A minibinder against a DinB-like domain-containing protein

A histidine marks the heart of this site, one of a cluster on the helices of the target, a DinB-like domain-containing protein. Around it lie tyrosines and several loops bearing charged side chains.

The target sequence is: MKKSNITKMPDYYDRYINLVEDIELLDAFDKSIEQIQQIDMEQLLLLGDRVYAPEKWTIKQIIQHITDTERVFTERTTRFARQDGVTPQGFDENLFAENAKVDHRTLESLLNEMKAVRLASRAMFEGFDDETIQNSGNNYNMEMSVLAMGYTMIGHQIHHFNIIKERYLPLLQG

The starting binder, 68 residues long, is: MTLEEFVDLADKAKNPKYTKEVKKYIKKGGDAMTFILEEGDGSNAFAVILYRLLKDHPDFDVEAYLNQ

Folding the sequences together gives this model.
Amino acid sequence: MKKSNITKMPDYYDRYINLVEDIELLDAFDKSIEQIQQIDMEQLLLLGDRVYAPEKWTIKQIIQHITDTERVFTERTTRFARQDGVTPQGFDENLFAENAKVDHRTLESLLNEMKAVRLASRAMFEGFDDETIQNSGNNYNMEMSVLAMGYTMIGHQIHHFNIIKERYLPLLQG
Amino acid sequence: MTLEEFVDLADKAKNPKYTKEVKKYIKKGGDAMTFILEEGDGSNAFAVILYRLLKDHPDFDVEAYLNQ
């Protein structure tokens, strides 16, 4: 299944989905894992805890936020695939970022967790047949297919990596 | 979705920290619609609902709504 096989593009989340190439979903997962592995650790370590504006997340918080969001979204995706009819609860991403207490963790350990969670998501999607991957559920008052959830998680990573590149890395220049 | 349905969803998903961020942007002379369209995350249901509301109902006074 490719991105073009999404039958109903979700409002708002199309901003993430549109960042992903129109390739097979499993190939898009593989590229996302490669993206994690190819992060320039030297630049991020040099950047440290610098932020481009007050009250913005640090790099470590952004990385854990991507992982935490993926865990929540894959639990919802499992429910959509199984068609249990349950509307998931929302979560407070700022409370999660604050209570993740990432300051004591290394950047390497956070990226290793992110990769491990992404590999688990890939394995879950690999197990879906073409009928199941088109199942839909309520992603907190928004109907989304299993297929759309997959591209959303990958695009969400691309979105945040673009923020790091465009807003955080320039801080090294000045 | 109707304006009333969006407002009901937004009321249930209210996020005080996101509200504070939008108000801070407005206080600096920014436009609330611009902030909501450009700032937010798909993990934040309130931000997603406000985006959808303003996209469908661009004349809605979101600043008045956030000040309730």

Every structure and every change in binding here is computed, and none is measured. The binder meets the site mainly through helix 3, helix 4 and the loop between them, whose Asp41 faces the target's His65, His156 and His160. Each variant is built on the current lead, initially the starting binder, and compared with it.

We begin with K55E in helix 4, where the binder's Lys55 forms a salt bridge with the target's Asp11. In predicted binding, the advantage goes to the current lead by a wide margin. The variant has no reliable pose. The likely reason is that a glutamate turns attraction to Asp11 into repulsion.

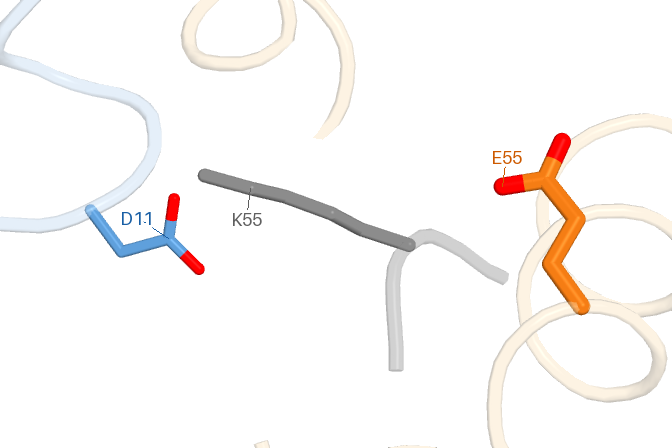
K55E laid onto the earlier pose beside target Asp11, with the old side chain gray, the new one orange and target residues blue. These views use one predicted model apiece and draw its polar contacts as dashes; the text counts only contacts that most of the models share.

S43W and R52Y come together. The binder's loop residue Ser43 rests against the target's Thr69 and Phe91, while Arg52 in helix 4 hydrogen-bonds to the backbone of target Asn141 and touches Met142. If I had to sum up the prediction, it'd be much worse. No convincing complex emerges. Tryptophan may crowd the serine's space, or tyrosine may fail to replace arginine's reach.

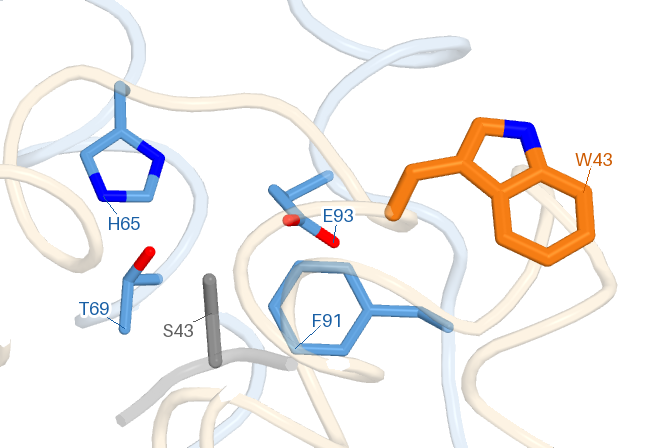
S43W laid onto the earlier pose, with target His65, Thr69, Phe91 and Glu93.

Y51S replaces a helix 4 tyrosine that lies against the target's Tyr12 and Arg15. Basically, it pushes predicted binding sharply downward, and the model cannot place the binder with confidence. Serine keeps a hydroxyl but loses the ring, so the broad aromatic surface is probably what matters.

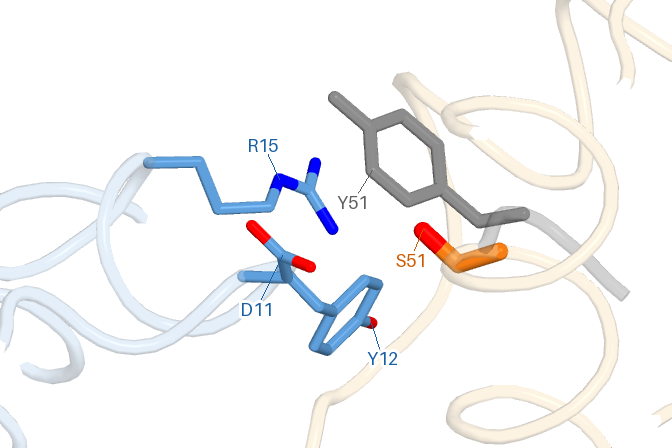
Y51S with target Asp11, Tyr12 and Arg15.

The next variant combines K17R, L37Y and G42A. Lys17 in helix 2 touches the target's Asn94, Leu37 in helix 3 makes a backbone hydrogen bond to target Arg15, and the loop's Gly42 makes backbone bonds to target Tyr13 and Tyr16. In the model, these swaps render the binder less sticky. Yet Arg17 adds a hydrogen bond to Asn94, Tyr37 adds packing and a bond to target Asp14, and Ala42 keeps its bonds while pressing on Tyr13, Tyr16 and His156. The binder's Leu9 does leave target Asn141, but the contacts don't explain the decline.

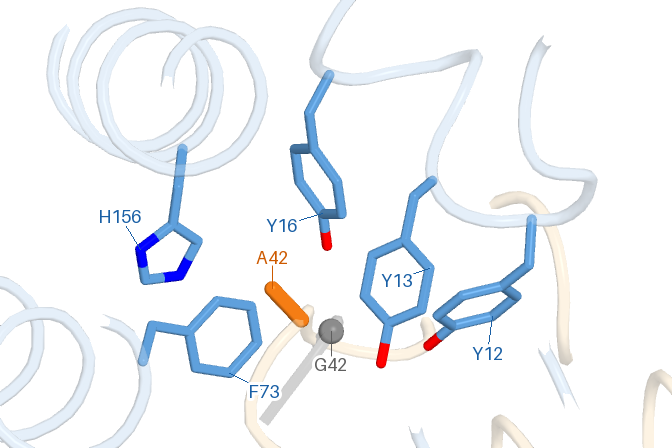
G42A with target Tyr12, Tyr13, Tyr16, Phe73 and His156.

Then come A13I, K17Q and K55R. Ala13 in helix 1 grazes the target's Tyr140, Lys17 touches Asn94, and Lys55 pairs with Asp11. Seemingly, this variant's predicted affinity is far lower than the current lead's, and it has no dependable pose. Keeping a positive charge at 55 is not enough here, though any of the swaps could be responsible.

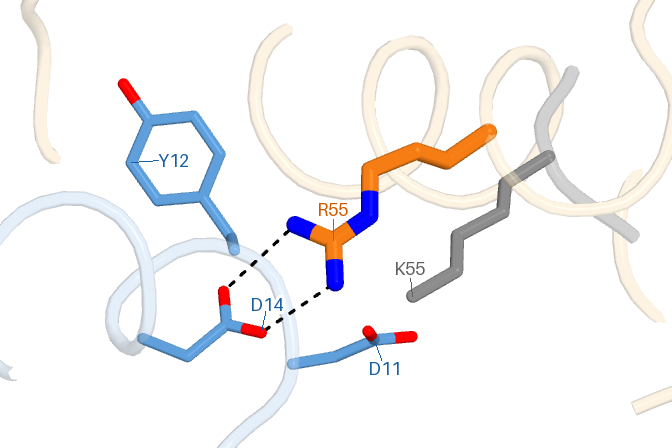
K55R with target Asp11, Tyr12 and Asp14.

D56Y changes a helix 4 aspartate that has no lasting contact with the target. For this variant, modelled binding improves, and it becomes the current lead. Tyr56 lies against the target's Asp11 and hydrogen-bonds to it. The binder's Arg52 gains a salt bridge to that same aspartate, Tyr51 now touches it, and Leu37 settles against target Arg15. I infer a double benefit: a negative charge leaves the neighborhood of Asp11, and a hydrogen-bond donor arrives.

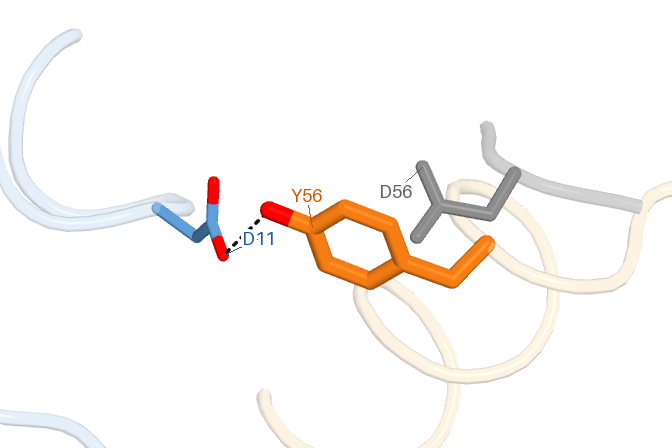
D56Y with target Asp11.

M1Q, L9S and S43R are tried together. The binder's Met1 brushes the target's Asn141, Leu9 in helix 1 leans on it, and Ser43 sits by Thr69 and Phe91. Against the current lead, the predicted advantage lies heavily with the lead. The variant finds no settled position. As with tryptophan, a large residue at 43 may not fit, but neither swap was tried alone.

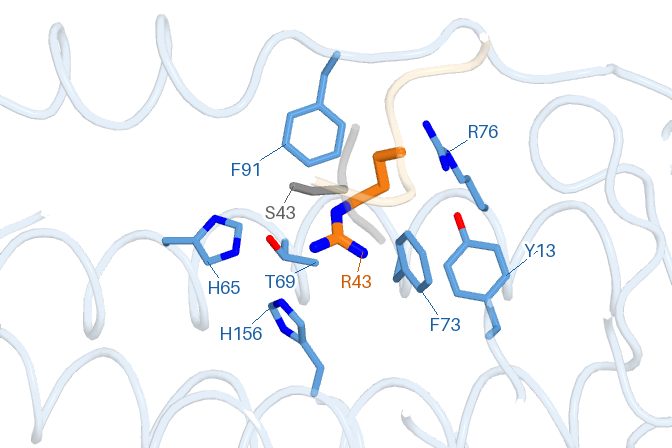
S43R with target Tyr13, His65, Thr69, Phe73, Arg76, Phe91 and His156.

K27A shortens a helix 2 lysine that stays clear of the target. In a word, the predicted effect is neutral, and the lead is unchanged. Alanine makes no lasting contact either. A hydrogen bond from the binder's Asn44 to target Glu93 disappears, at no evident cost.

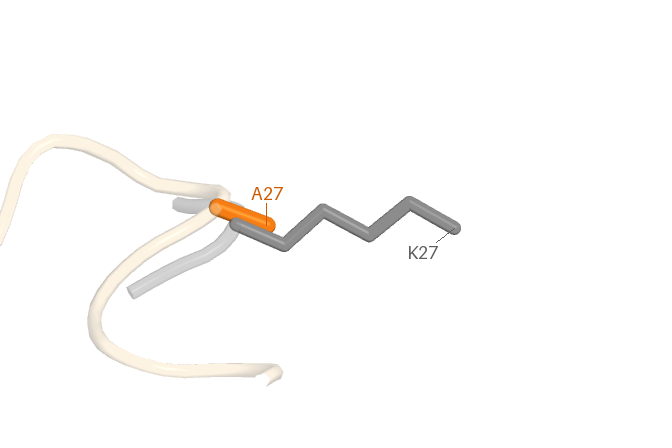
K27A, with no target residue close enough to draw.

Next are E38R and R52A. Glu38 in helix 3 just reaches the target's Arg167, while Arg52 engages Asp11, Met142 and the backbone of Asn141. The pair drives computed binding steeply downward, leaving no trustworthy pose. Alanine cannot make arginine's polar bonds, and Arg38 would bring a like charge toward Arg167. Either could account for the result.

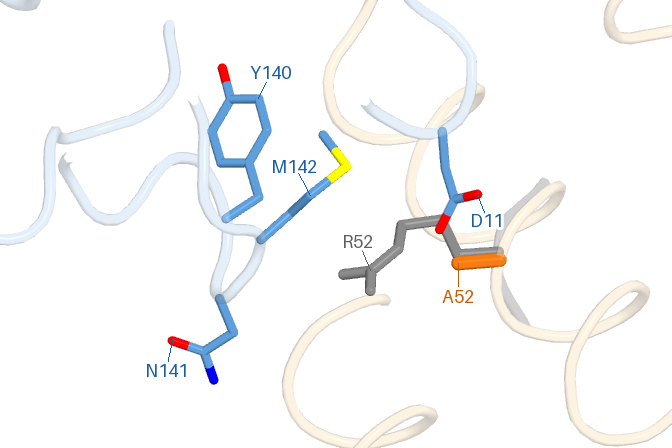
R52A laid onto the earlier pose, with target Asp11, Tyr140, Asn141 and Met142.

D8K and A10L in helix 1 now accompany K27A. None of the old residues holds a contact with the target. The swaps make the binder stickier in the model, and all are carried forward. The new side chains also stay off the target, so contacts offer no explanation. Since K27A alone was neutral, I suspect the helix 1 swaps, perhaps acting through the binder's own fold or charge.

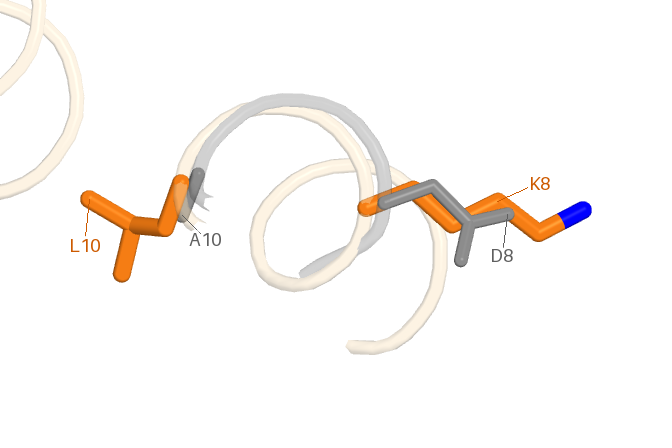
D8K and A10L, with no target residue close enough to draw.

Another variant carries N44Y, V48I and K55E. The loop's Asn44 touches the target's Glu93, Val48 in helix 4 nestles against target Tyr12 and Tyr13, and Lys55 pairs with Asp11. Its expected affinity appears far lower than the current lead's, with no credible pose. K55E did that by itself earlier, so we learn little about the other swaps.

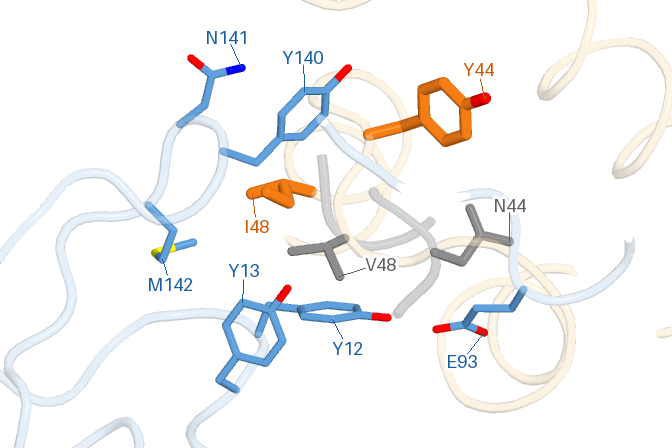
V48I and N44Y with target Tyr12, Tyr13, Glu93, Tyr140, Asn141 and Met142.

L37S replaces the leucine that now both rests on the target's Arg15 and bonds to it through the backbone. Binding probably deteriorates, according to the model. Serine only skims Arg15, and farther off the binder's Arg52 and Ile49 lose hold of Asn141. Leucine's nonpolar side chain may help seat helix 3 against the arginine.

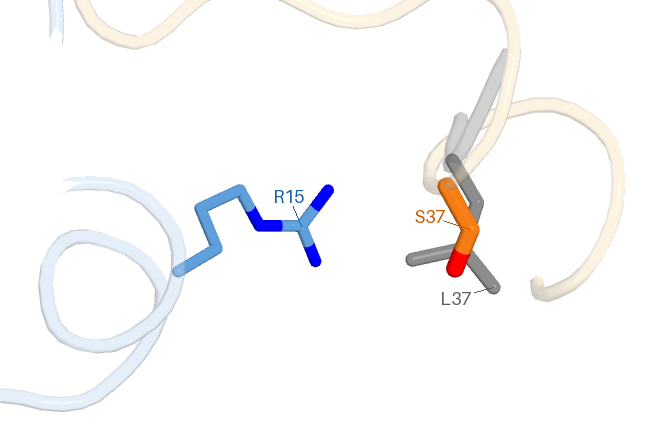
L37S with target Arg15.

V22L enlarges a helix 2 valine with no regular target contact. Against the current lead, the prediction is a tie, and the swap is not kept. Leucine stays off the target too. Elsewhere the changes seem to balance: the binder's Lys17 gains a salt bridge to target Glu55, for instance, while Gly40 loses a backbone bond to Tyr12.

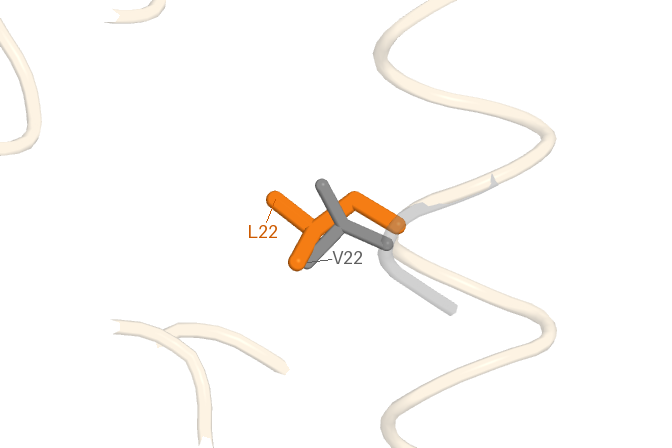
V22L, with no target residue close enough to draw.

K17R returns with L37F. In the current lead, Lys17 lightly touches the target's Glu55 and Asn94, and Leu37 holds Arg15. My summary of the prediction is far worse. Arg17 packs against Asn94 and pairs with target Glu98, and Phe37 keeps the leucine's contacts, but Ile49 and Arg52 again let go of Asn141. That hints at poorer seating of helix 4, though it hardly explains so large a drop.

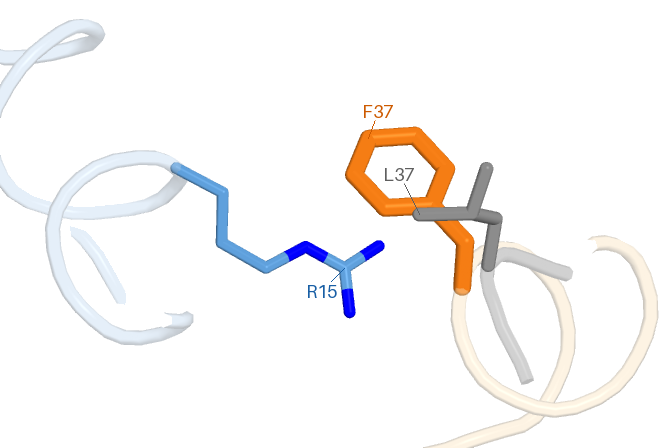
L37F with target Arg15.

K12H is paired with D41T. Lys12 in helix 1 grazes the target's Tyr140, while Asp41 hydrogen-bonds to His65, His156 and His160 and, through its backbone, to Tyr12. Together the swaps move predicted binding downward. The binder shifts: His12 has no stable contact, and Thr41 leaves the histidines for the target's Glu55, Lys56, Trp57 and Asn94. A neutral hydroxyl is probably a poor substitute for a carboxylate in that cluster.

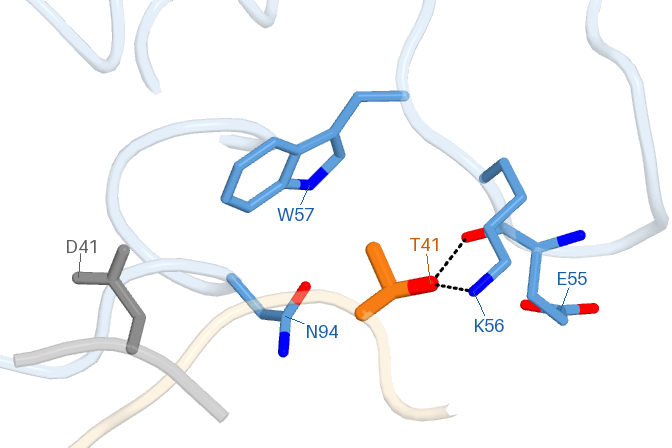
D41T with the old binder laid onto the new pose, alongside target Glu55, Lys56, Trp57 and Asn94.

Y18F and K24E alter helix 2 residues that make no sustained target contact. The model finds the binder stickier with them, and this variant becomes the current lead. Neither new side chain engages the target, but the binder's Asn15 gains a hydrogen bond to target Glu93. A small adjustment around helix 2 is plausible, though I can't assign it to either swap.

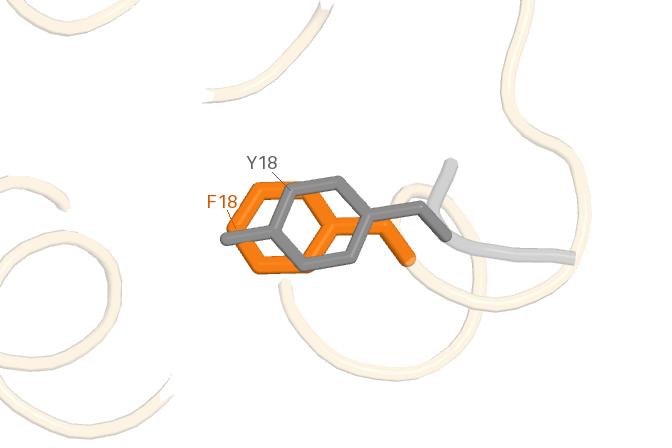
Y18F, with no target residue close enough to draw.

D41L changes only the aspartate bonded to the target's histidines. The computed affinity comes out far below the current lead's, and no pose is well supported. Leucine is similar in size but has no side-chain hydrogen-bonding groups. Together with the threonine variant, this suggests that the histidines want the carboxylate.

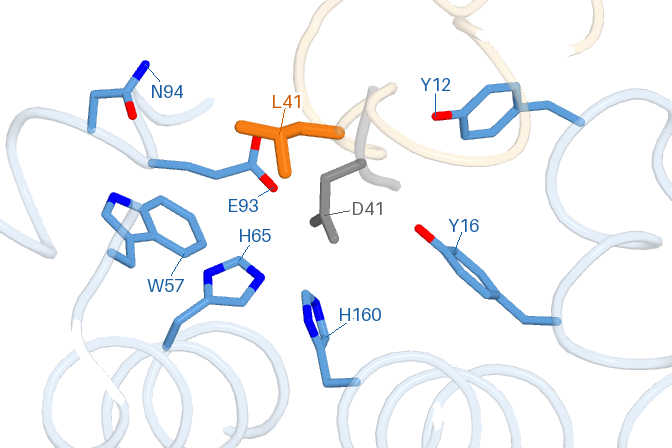
D41L with target Tyr12, Tyr16, Trp57, His65, Glu93, Asn94 and His160.

L37K comes with N44Q. Leu37 holds the target's Arg15, and Asn44 touches and hydrogen-bonds to Glu93. For this variant, predicted binding deteriorates greatly. Lys37 keeps the leucine's contacts but sets a positive charge beside the arginine. Gln44 still touches Glu93 without bonding to it, and Asn15 loses its bond there too. Both repulsion and the lost bonds may contribute.

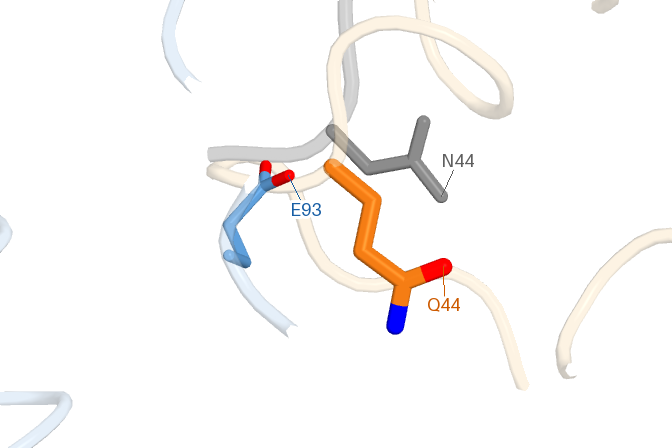
N44Q with target Glu93.

The best design overall carries D8K, A10L, Y18F, K24E, K27A and D56Y. It has a confidently modelled interface and is predicted to bind far better than the starting binder.

Its sequence is: MTLEEFVKLLDKAKNPKFTKEVKEYIAKGGDAMTFILEEGDGSNAFAVILYRLLKYHPDFDVEAYLNQ

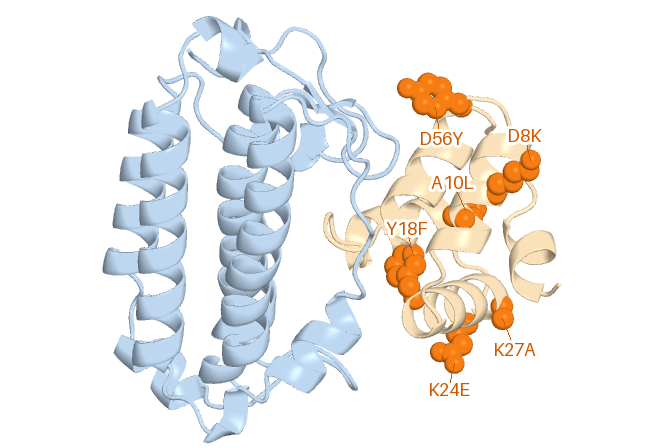
The final complex, with the target pale blue, the binder pale orange and side chains that differ from the start as orange spheres.

The predictions favor an aspartate at binder position 41, bonded to the target's His65, His156 and His160. Around it they favor the original loop: Gly40 and Gly42 making backbone bonds to the target's tyrosines, a small Ser43 by Phe91, and Asn44 at Glu93. The case against larger residues at 42 to 44 is tentative, since those swaps always had company.

On helix 4, they favor surrounding the target's Asp11 with positive charges and donors, namely Arg52, Lys55 and Tyr56, and keeping the ring of Tyr51 against Tyr12. On helix 3, Leu37 at Arg15 is preferred, as every variant that replaced it fared worse, and the final model has Glu38 and Glu39 paired with Arg167. Swaps away from the interface can also help, for reasons the contacts leave unclear. What the predictions discourage most directly is acid facing Asp11, losing the ring at 51, shrinking Leu37 to serine, and removing the carboxylate from the histidines.